# Designing a minibinder against a Flavobacterium DUF3010 protein

A lysine in a target loop is the landmark of this site, with several residues of the starting binder gathered around it. Beside it lie a strand and a helix. The target is a DUF3010 domain-containing protein from Flavobacterium, and the binder is 66 residues long. None of these binders has been made or tested; all structures and binding effects are computed.

Target sequence: MKVCAIEIKSNKIIFVVLEKDSDNQITESTGKVKTIVLDDDHNHSQVIDCIETIHSHFNSLEIDKIVILSRSSKGQFSSSGISFKLEGFIQAYKNKPVEFVSPKTLSAFYKKNTLGIAAQFSYQSEASKLAYYILNS

Starting binder: NETKVRIPTSEMSPKDLAKFFRYYDKQLHDPDQVIEVVMKDGYYLLTAQNIKEKELRRLIREPMAQ

Structure prediction before any mutation:
């Protein structure tokens, strides 16, 4: 099973791709492109290019599932508008299932489990935890 | 070391850009080599770590020539 896990931070989409083989070995296969960034979400051509780039990238990764770390739906610390737009762009992907996992679900898993693969960069830490959780749940 | 390259959107579709992502994964083996893609008005900005500009531009041209 090959999963693409995503954390959205402001105007950045952060990817981690993990694959579990038939021997239950988990490998990192994100590739060189770690982030996609939308500079101006009020610019129509940037938005269209962003959507098509994200979806084409997912197609090229040959993944079975996309999972997004859900954002707090509590309004008092509302995420920037661009973050929810990026979430929607990913959620509109038609070719594979797109699912959400809450930070609380992730936290509960890691109280009893250890992350079995190191994120290469600290900004990928949450997406790595999410991908590993999906492959071991 | 950071390298920035601008690619006009008139010269490359999002689908072509995704081909470059896959091609980079096949050709670049150093785990410290990283690419960030920024959507700009009329161009893509590729911010690359530990990839020289000549190498990045060569890798872009090779898929287009195929």
């Amino acid at each position: 099973m090959k999963v693409c896990a995503i954390e959205i931070k402001s105007n950045k989409i952060i990817f981690v791709v993990l694959e579990k083989d038939s021997d239950n070995q988990i490998t990192e296969s994100t590739g060189k492109v770690k982030t996609i960034v939308l500079d101006d979400d009020h610019n129509h051509s940037q938005v269209i290019d962003c959507i098509e780039t994200i979806h084409s990238h997912f197609n090229s990764l040959e993944i079975d599932k996309i999972v997004i770390l859900s954002r707090s739906s509590k309004g008092q610390f509302s995420s920037s508008g661009i973050s929810f737009k990026l979430e929607g762009f990913i959620q509109a992907y038609k070719n594979k299932p797109v699912e959400f996992v809450s930070p609380k679900t992730l936290s509960a898993f890691y109280k009893k489990n250890t992350l079995g693969i190191a994120a290469q960069f600290s900004y990928q830490s949450e997406a790595s935890k999410l991908a590993y959780y999906i492959l071991n749940s | 070391n950071e390298t920035k390259v601008r690619i006009p959107t008139s010269e490359m579709s999002p689908k072509d850009l995704a081909k470059f992502f896959r091609y980079y994964d096949k050709q670049l083996h150093d785990p410290d080599q990283v690419i960030e893609v920024v959507m700009k008005d009329g161009y893509y900005l590729l911010t690359a770590q530990n990839i020289k500009e000549k190498e990045l531009r060569r890798l872009i041209r090779e898929p287009m020539a195929q």

That lysine is target K32. The binder's second strand pairs with the target backbone from there to target D39, while its first helix rests against the target helix. Each variant makes replacements in the template, the best binder so far.

## Variant 1

Q: Suppose someone swaps in I35→L and Y44→P. Is that an upgrade for predicted binding?

A: No, a downgrade, so both are dropped. Binder L35 keeps the isoleucine's contacts with target K32, V33 and K34, while P44 loses the tyrosine's light touch on target D49 and T53. Proline may disturb the binder's third strand, but neither replacement is tried alone.

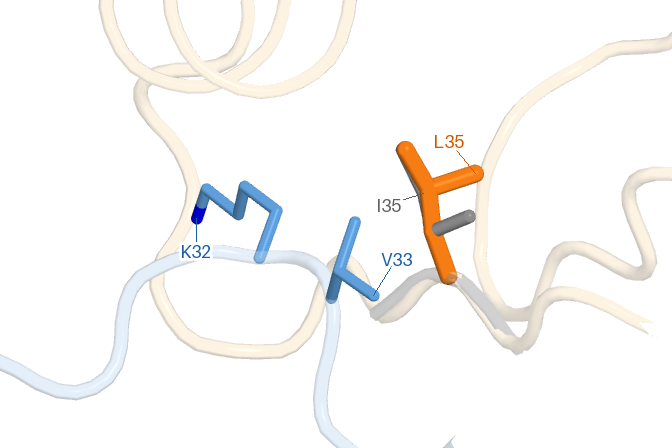
I35→L beside target K32 and V33, with the old side chain gray, the new one orange and target residues blue. In every panel, a dashed line is a polar contact in that particular model; the discussion ignores those that don't recur across predictions.

## Variant 2

Q: Is predicted binding lower or higher after M39→I?

A: Neither; it is essentially the same, and the template stays. Isoleucine keeps the backbone hydrogen bonds and the packing on target L38, C50 and T53, trading target D49 for I36 and Q46. Either hydrophobic side chain seems to suit this template.

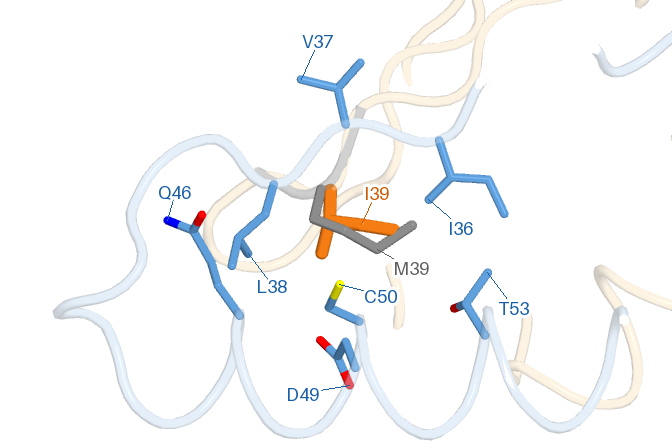
M39→I among target I36, L38, Q46, D49, C50 and T53.

## Variant 3

Q: What happens to modelled affinity when F21→Y and P31→L are introduced?

A: It falls, and neither is kept. In the first helix, Y21 still meets target V33 and H57 but leaves T53. Binder loop position 31 loses its backbone hydrogen bond to target Q120, and binder I35 loses one to target K34. Either replacement could be responsible.

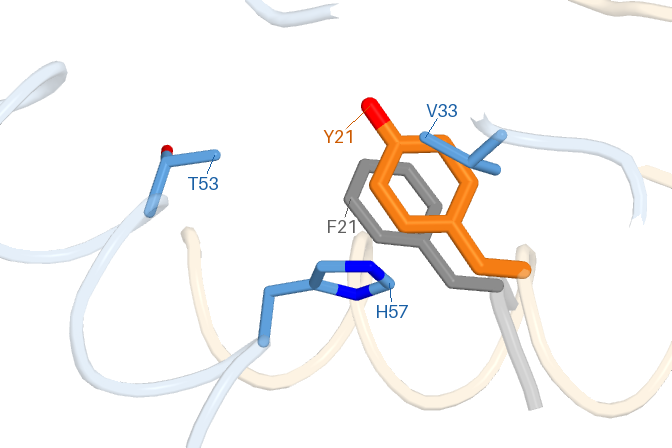
F21→Y beside target V33, T53 and H57.

## Variant 4

Q: Would T9→Y with K40→Y be an upgrade for predicted binding?

A: No, a large downgrade, and the template stands. Binder T9, in a loop, only grazes target D49, whereas binder K40 forms a salt bridge with target D39. The variant cannot be placed reliably on the target. Losing the charge pair is a plausible cause, though not an isolated one.

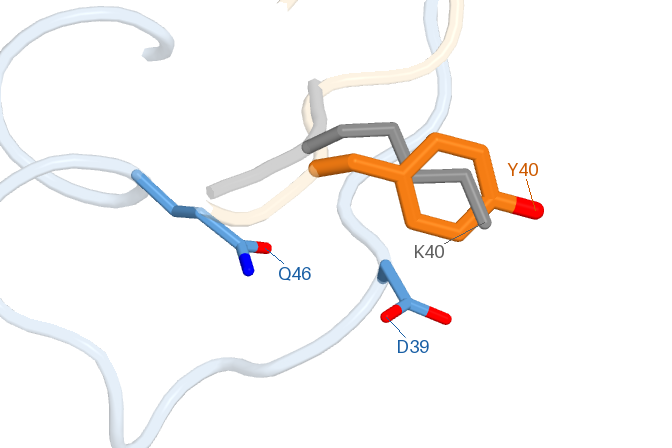
K40→Y with target D39 and Q46.

## Variant 5

Q: Is computed binding lower or higher after V38→T?

A: Higher, and this becomes the template. Both side chains lie against target V37 from the second strand, so the contacts do not explain the gain. Threonine keeps valine's branched shape, and its hydroxyl may suit a partly exposed position.

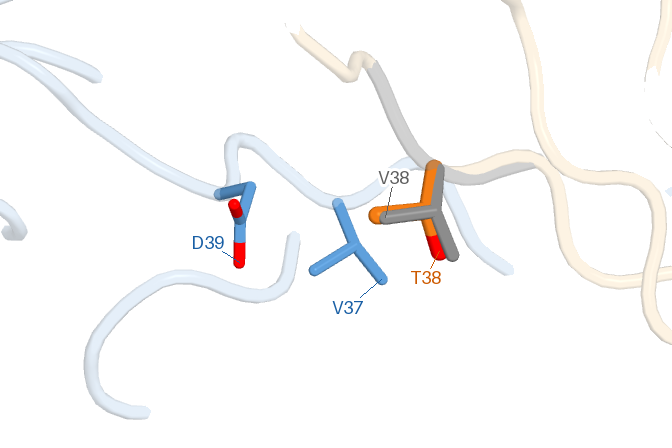
V38→T with target V37 and D39.

## Variant 6

Q: What happens to predicted affinity with H29→Y?

A: It falls, so histidine stays. Either loop residue merely brushes target K32. Binder Y24 gains contact with that lysine, but binder L28 and D30 lose theirs, and binder F21 leaves target T53. The larger ring may unsettle the loop.

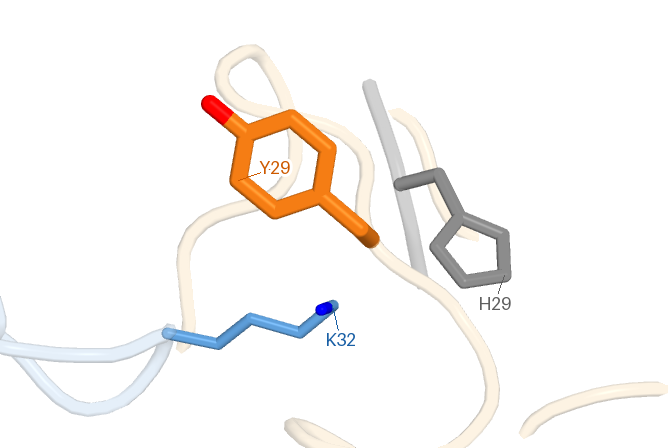
H29→Y near target K32.

## Variant 7

Q: Suppose someone swaps in K40→R. Is an upgrade in binding expected?

A: No, more of a wash, and lysine stays. Arginine makes the same packing contact and salt bridge with target D39, suggesting that either positive side chain serves.

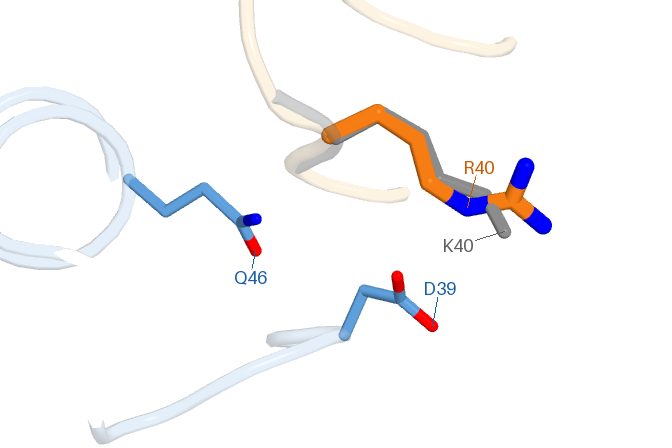
K40→R with target D39 and Q46.

## Variant 8

Q: Is modelled binding lower or higher after D32→S?

A: Neither; it is about the same, and the template is unchanged. Both loop residues only skim target Q120, so the negative charge appears to contribute little.

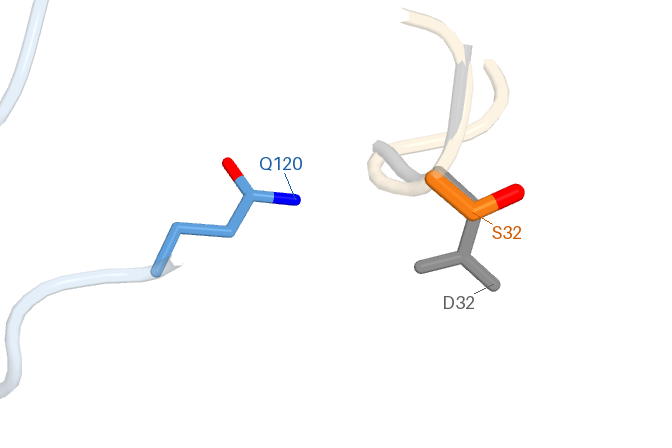
D32→S near target Q120.

## Variant 9

Q: What happens to computed affinity when P14→E and I35→Q enter the binder?

A: It falls sharply, and both are discarded. In the template, P14 rests on the target helix at E52, and binder I35 lies against target K32 and V33. The variant has no dependable bound structure. Polar side chains may spoil this packing, but their effects cannot be separated.

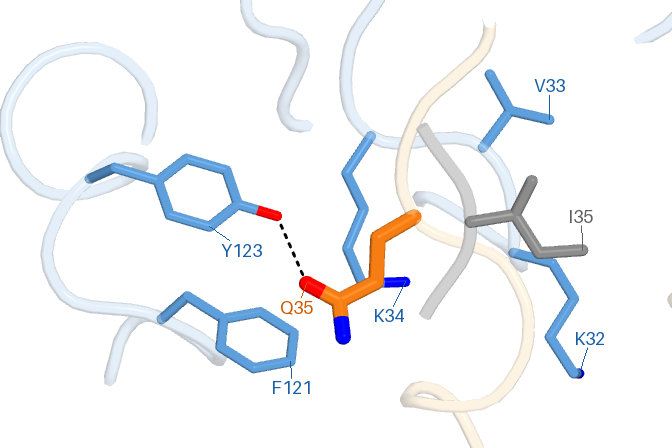
I35→Q with target K32, V33, K34 and F121.

## Variant 10

Q: Suppose L28→Y and Y44→R go in together. Is that an upgrade for predicted binding?

A: Yes, an upgrade, and both join T38 in the template. Where binder Y44 hardly reaches target D49, R44 forms a salt bridge with it. Binder loop position 28 exchanges packing on target K32 for a backbone hydrogen bond to it.

Elsewhere, binder Y24 gains contact with target K32, while binder P14 and F21 lose some packing on the target helix. The new charge pair is an appealing explanation, but neither replacement can take sole credit.

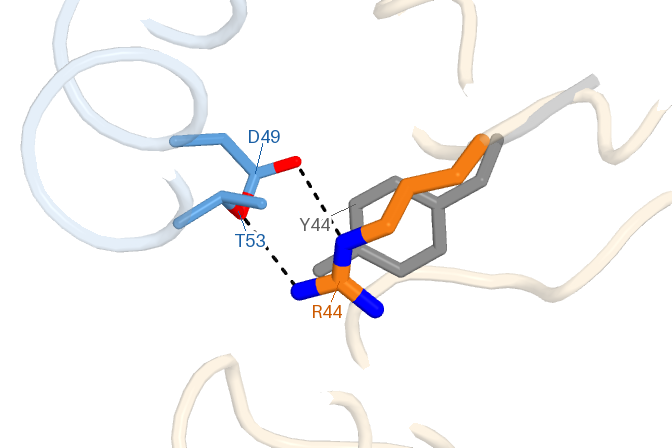
Y44→R with target D49 and T53.

## Variant 11

Q: Is predicted binding lower or higher after M39→I and D41→E?

A: Much lower, so the template holds. Its M39 sits against target L38, D49, C50 and T53, while its loop residue D41 touches target N43 and hydrogen bonds to target S45. The variant's placement is too uncertain to show new contacts, and this pair alone cannot assign blame.

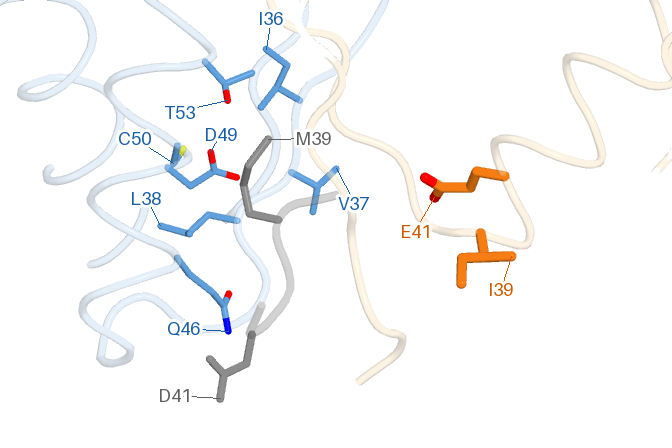
M39→I and D41→E laid onto the earlier design's pose, with target L38, D49, C50 and T53.

## Variant 12

Q: What happens to modelled affinity with D41→E alone?

A: It falls steeply, and aspartate stays. Again no reliable complex emerges, so this replacement is enough to account for the previous result. Glutamate has the same charge but an extra methylene, which may not fit beside target N43 and S45.

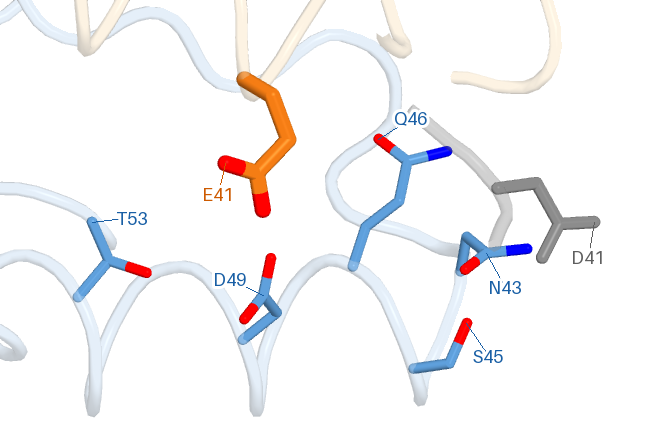
D41→E laid onto the earlier design's pose, with target N43, S45 and Q46.

## Variant 13

Q: Would swapping in K54→E upgrade computed binding?

A: No, it is a downgrade and is dropped. Neither residue, in the binder's second helix, touches the target consistently, yet binder Q33 and I35 stop packing against target K32. The charge reversal may act indirectly; the contacts do not show how.

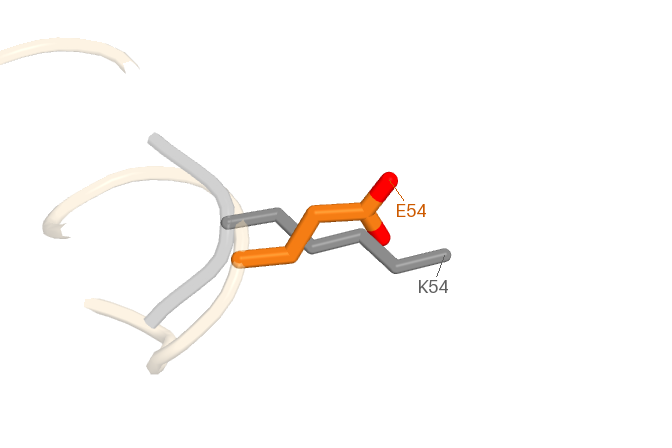
K54→E, with no target residue close enough to draw.

## Variant 14

Q: Is expected binding lower or higher after M39→T and K40→L?

A: Far lower, and neither is kept. No trustworthy bound arrangement is found. Threonine offers less hydrophobic surface to target L38 and C50, and leucine cannot form a salt bridge with target D39. Either loss could matter.

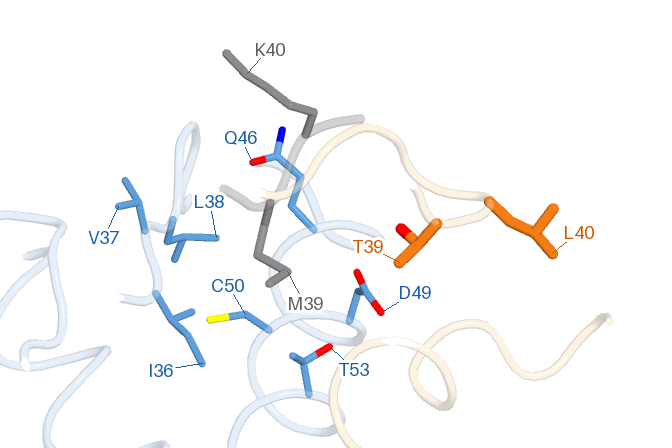
M39→T and K40→L laid onto the earlier design's pose, with target L38, D49, C50 and T53.

## Variant 15

Q: What happens to predicted affinity when V37→L and T38→I are introduced?

A: It drops a long way, and the template remains. Binder V37 pairs its backbone with target T35 and V37, and binder T38 leans on the latter. The variant's contacts cannot be read with confidence. Extra bulk at either position may disrupt the strand pairing.

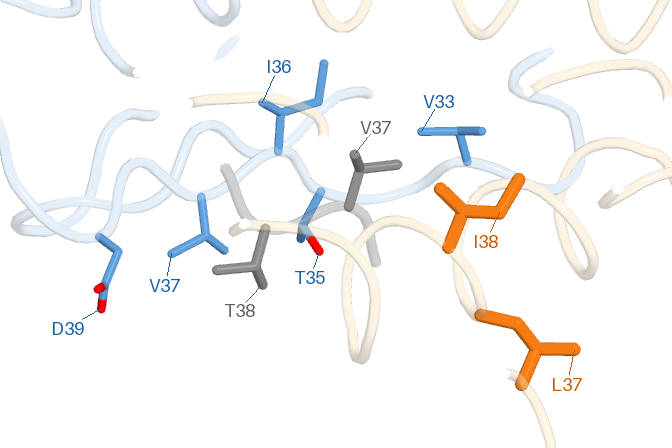
V37→L and T38→I laid onto the earlier design's pose, with target T35, I36 and V37.

## Variant 16

Q: Suppose someone swaps in M39→I and E55→F. Is that an upgrade for modelled binding?

A: No, a severe downgrade, and both are discarded. The binder shifts, and its position 39 loses all steady packing and backbone bonds to the target. Position 55, in its second helix, has no lasting target contact before or after. The neutral result of M39→I alone casts suspicion on E55→F, but that result comes from an earlier template.

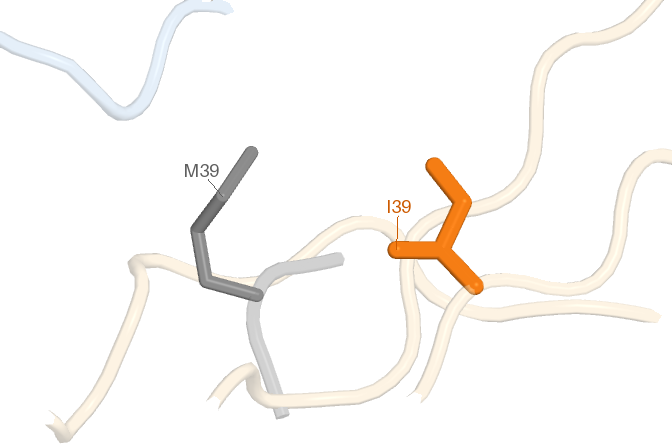
M39→I with the old binder laid onto the new pose and no target residue close enough to draw.

## Variant 17

Q: Is predicted binding lower or higher after K15→E?

A: Lower, so lysine stays. From the first helix, glutamate gains a hydrogen bond to target S56, which lysine only grazes. Binder F21 regains target H57, but binder I35 loses its packing on target K32. An added hydrogen bond need not improve a design.

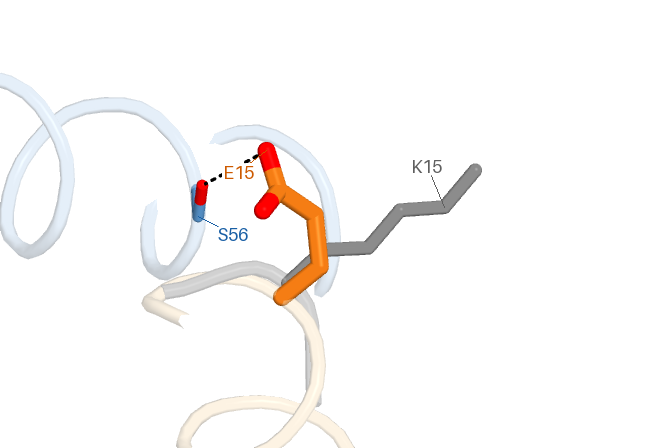
K15→E beside target S56.

## What this target wants

The best design is variant 10, which carries V38→T, L28→Y and Y44→R. It is predicted to bind far better than the starting binder, and its interface is modelled with confidence.

Final binder: NETKVRIPTSEMSPKDLAKFFRYYDKQYHDPDQVIEVTMKDGYRLLTAQNIKEKELRRLIREPMAQ

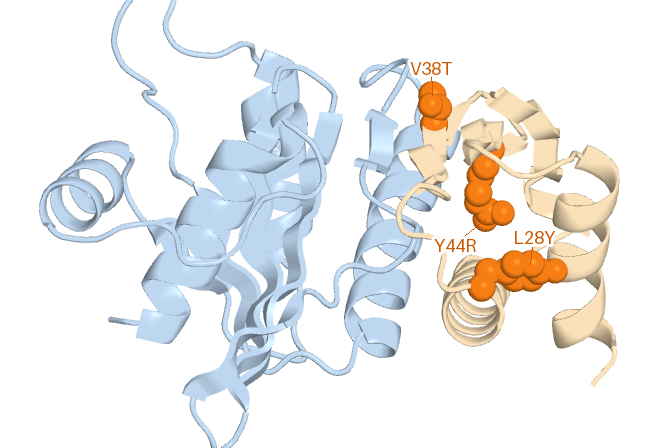
The final complex, with the target pale blue, the binder pale orange and side chains that differ from the start as orange spheres.

The predictions favor a binder strand whose I35, V37 and M39 pair with the target backbone, with threonine at binder position 38 and a sizeable hydrophobic side chain at 39, most safely methionine. Binder Y24, D25, Y28 and Q33 surround target K32, and binder F21 covers target V33.

They also favor complementary charges: binder E36 opposite target K12, lysine or arginine at binder position 40 opposite target D39, and binder R44, tried only alongside Y28, opposite target D49. Binder position 41 prefers the short aspartate.

The models advise against glutamate at binder positions 15, 41 and 54, and tyrosine at 29. Less certainly, because the evidence comes from paired replacements, they disfavor changing binder I35, enlarging positions 37 and 38, removing the positive charge at 40, or placing proline at 44.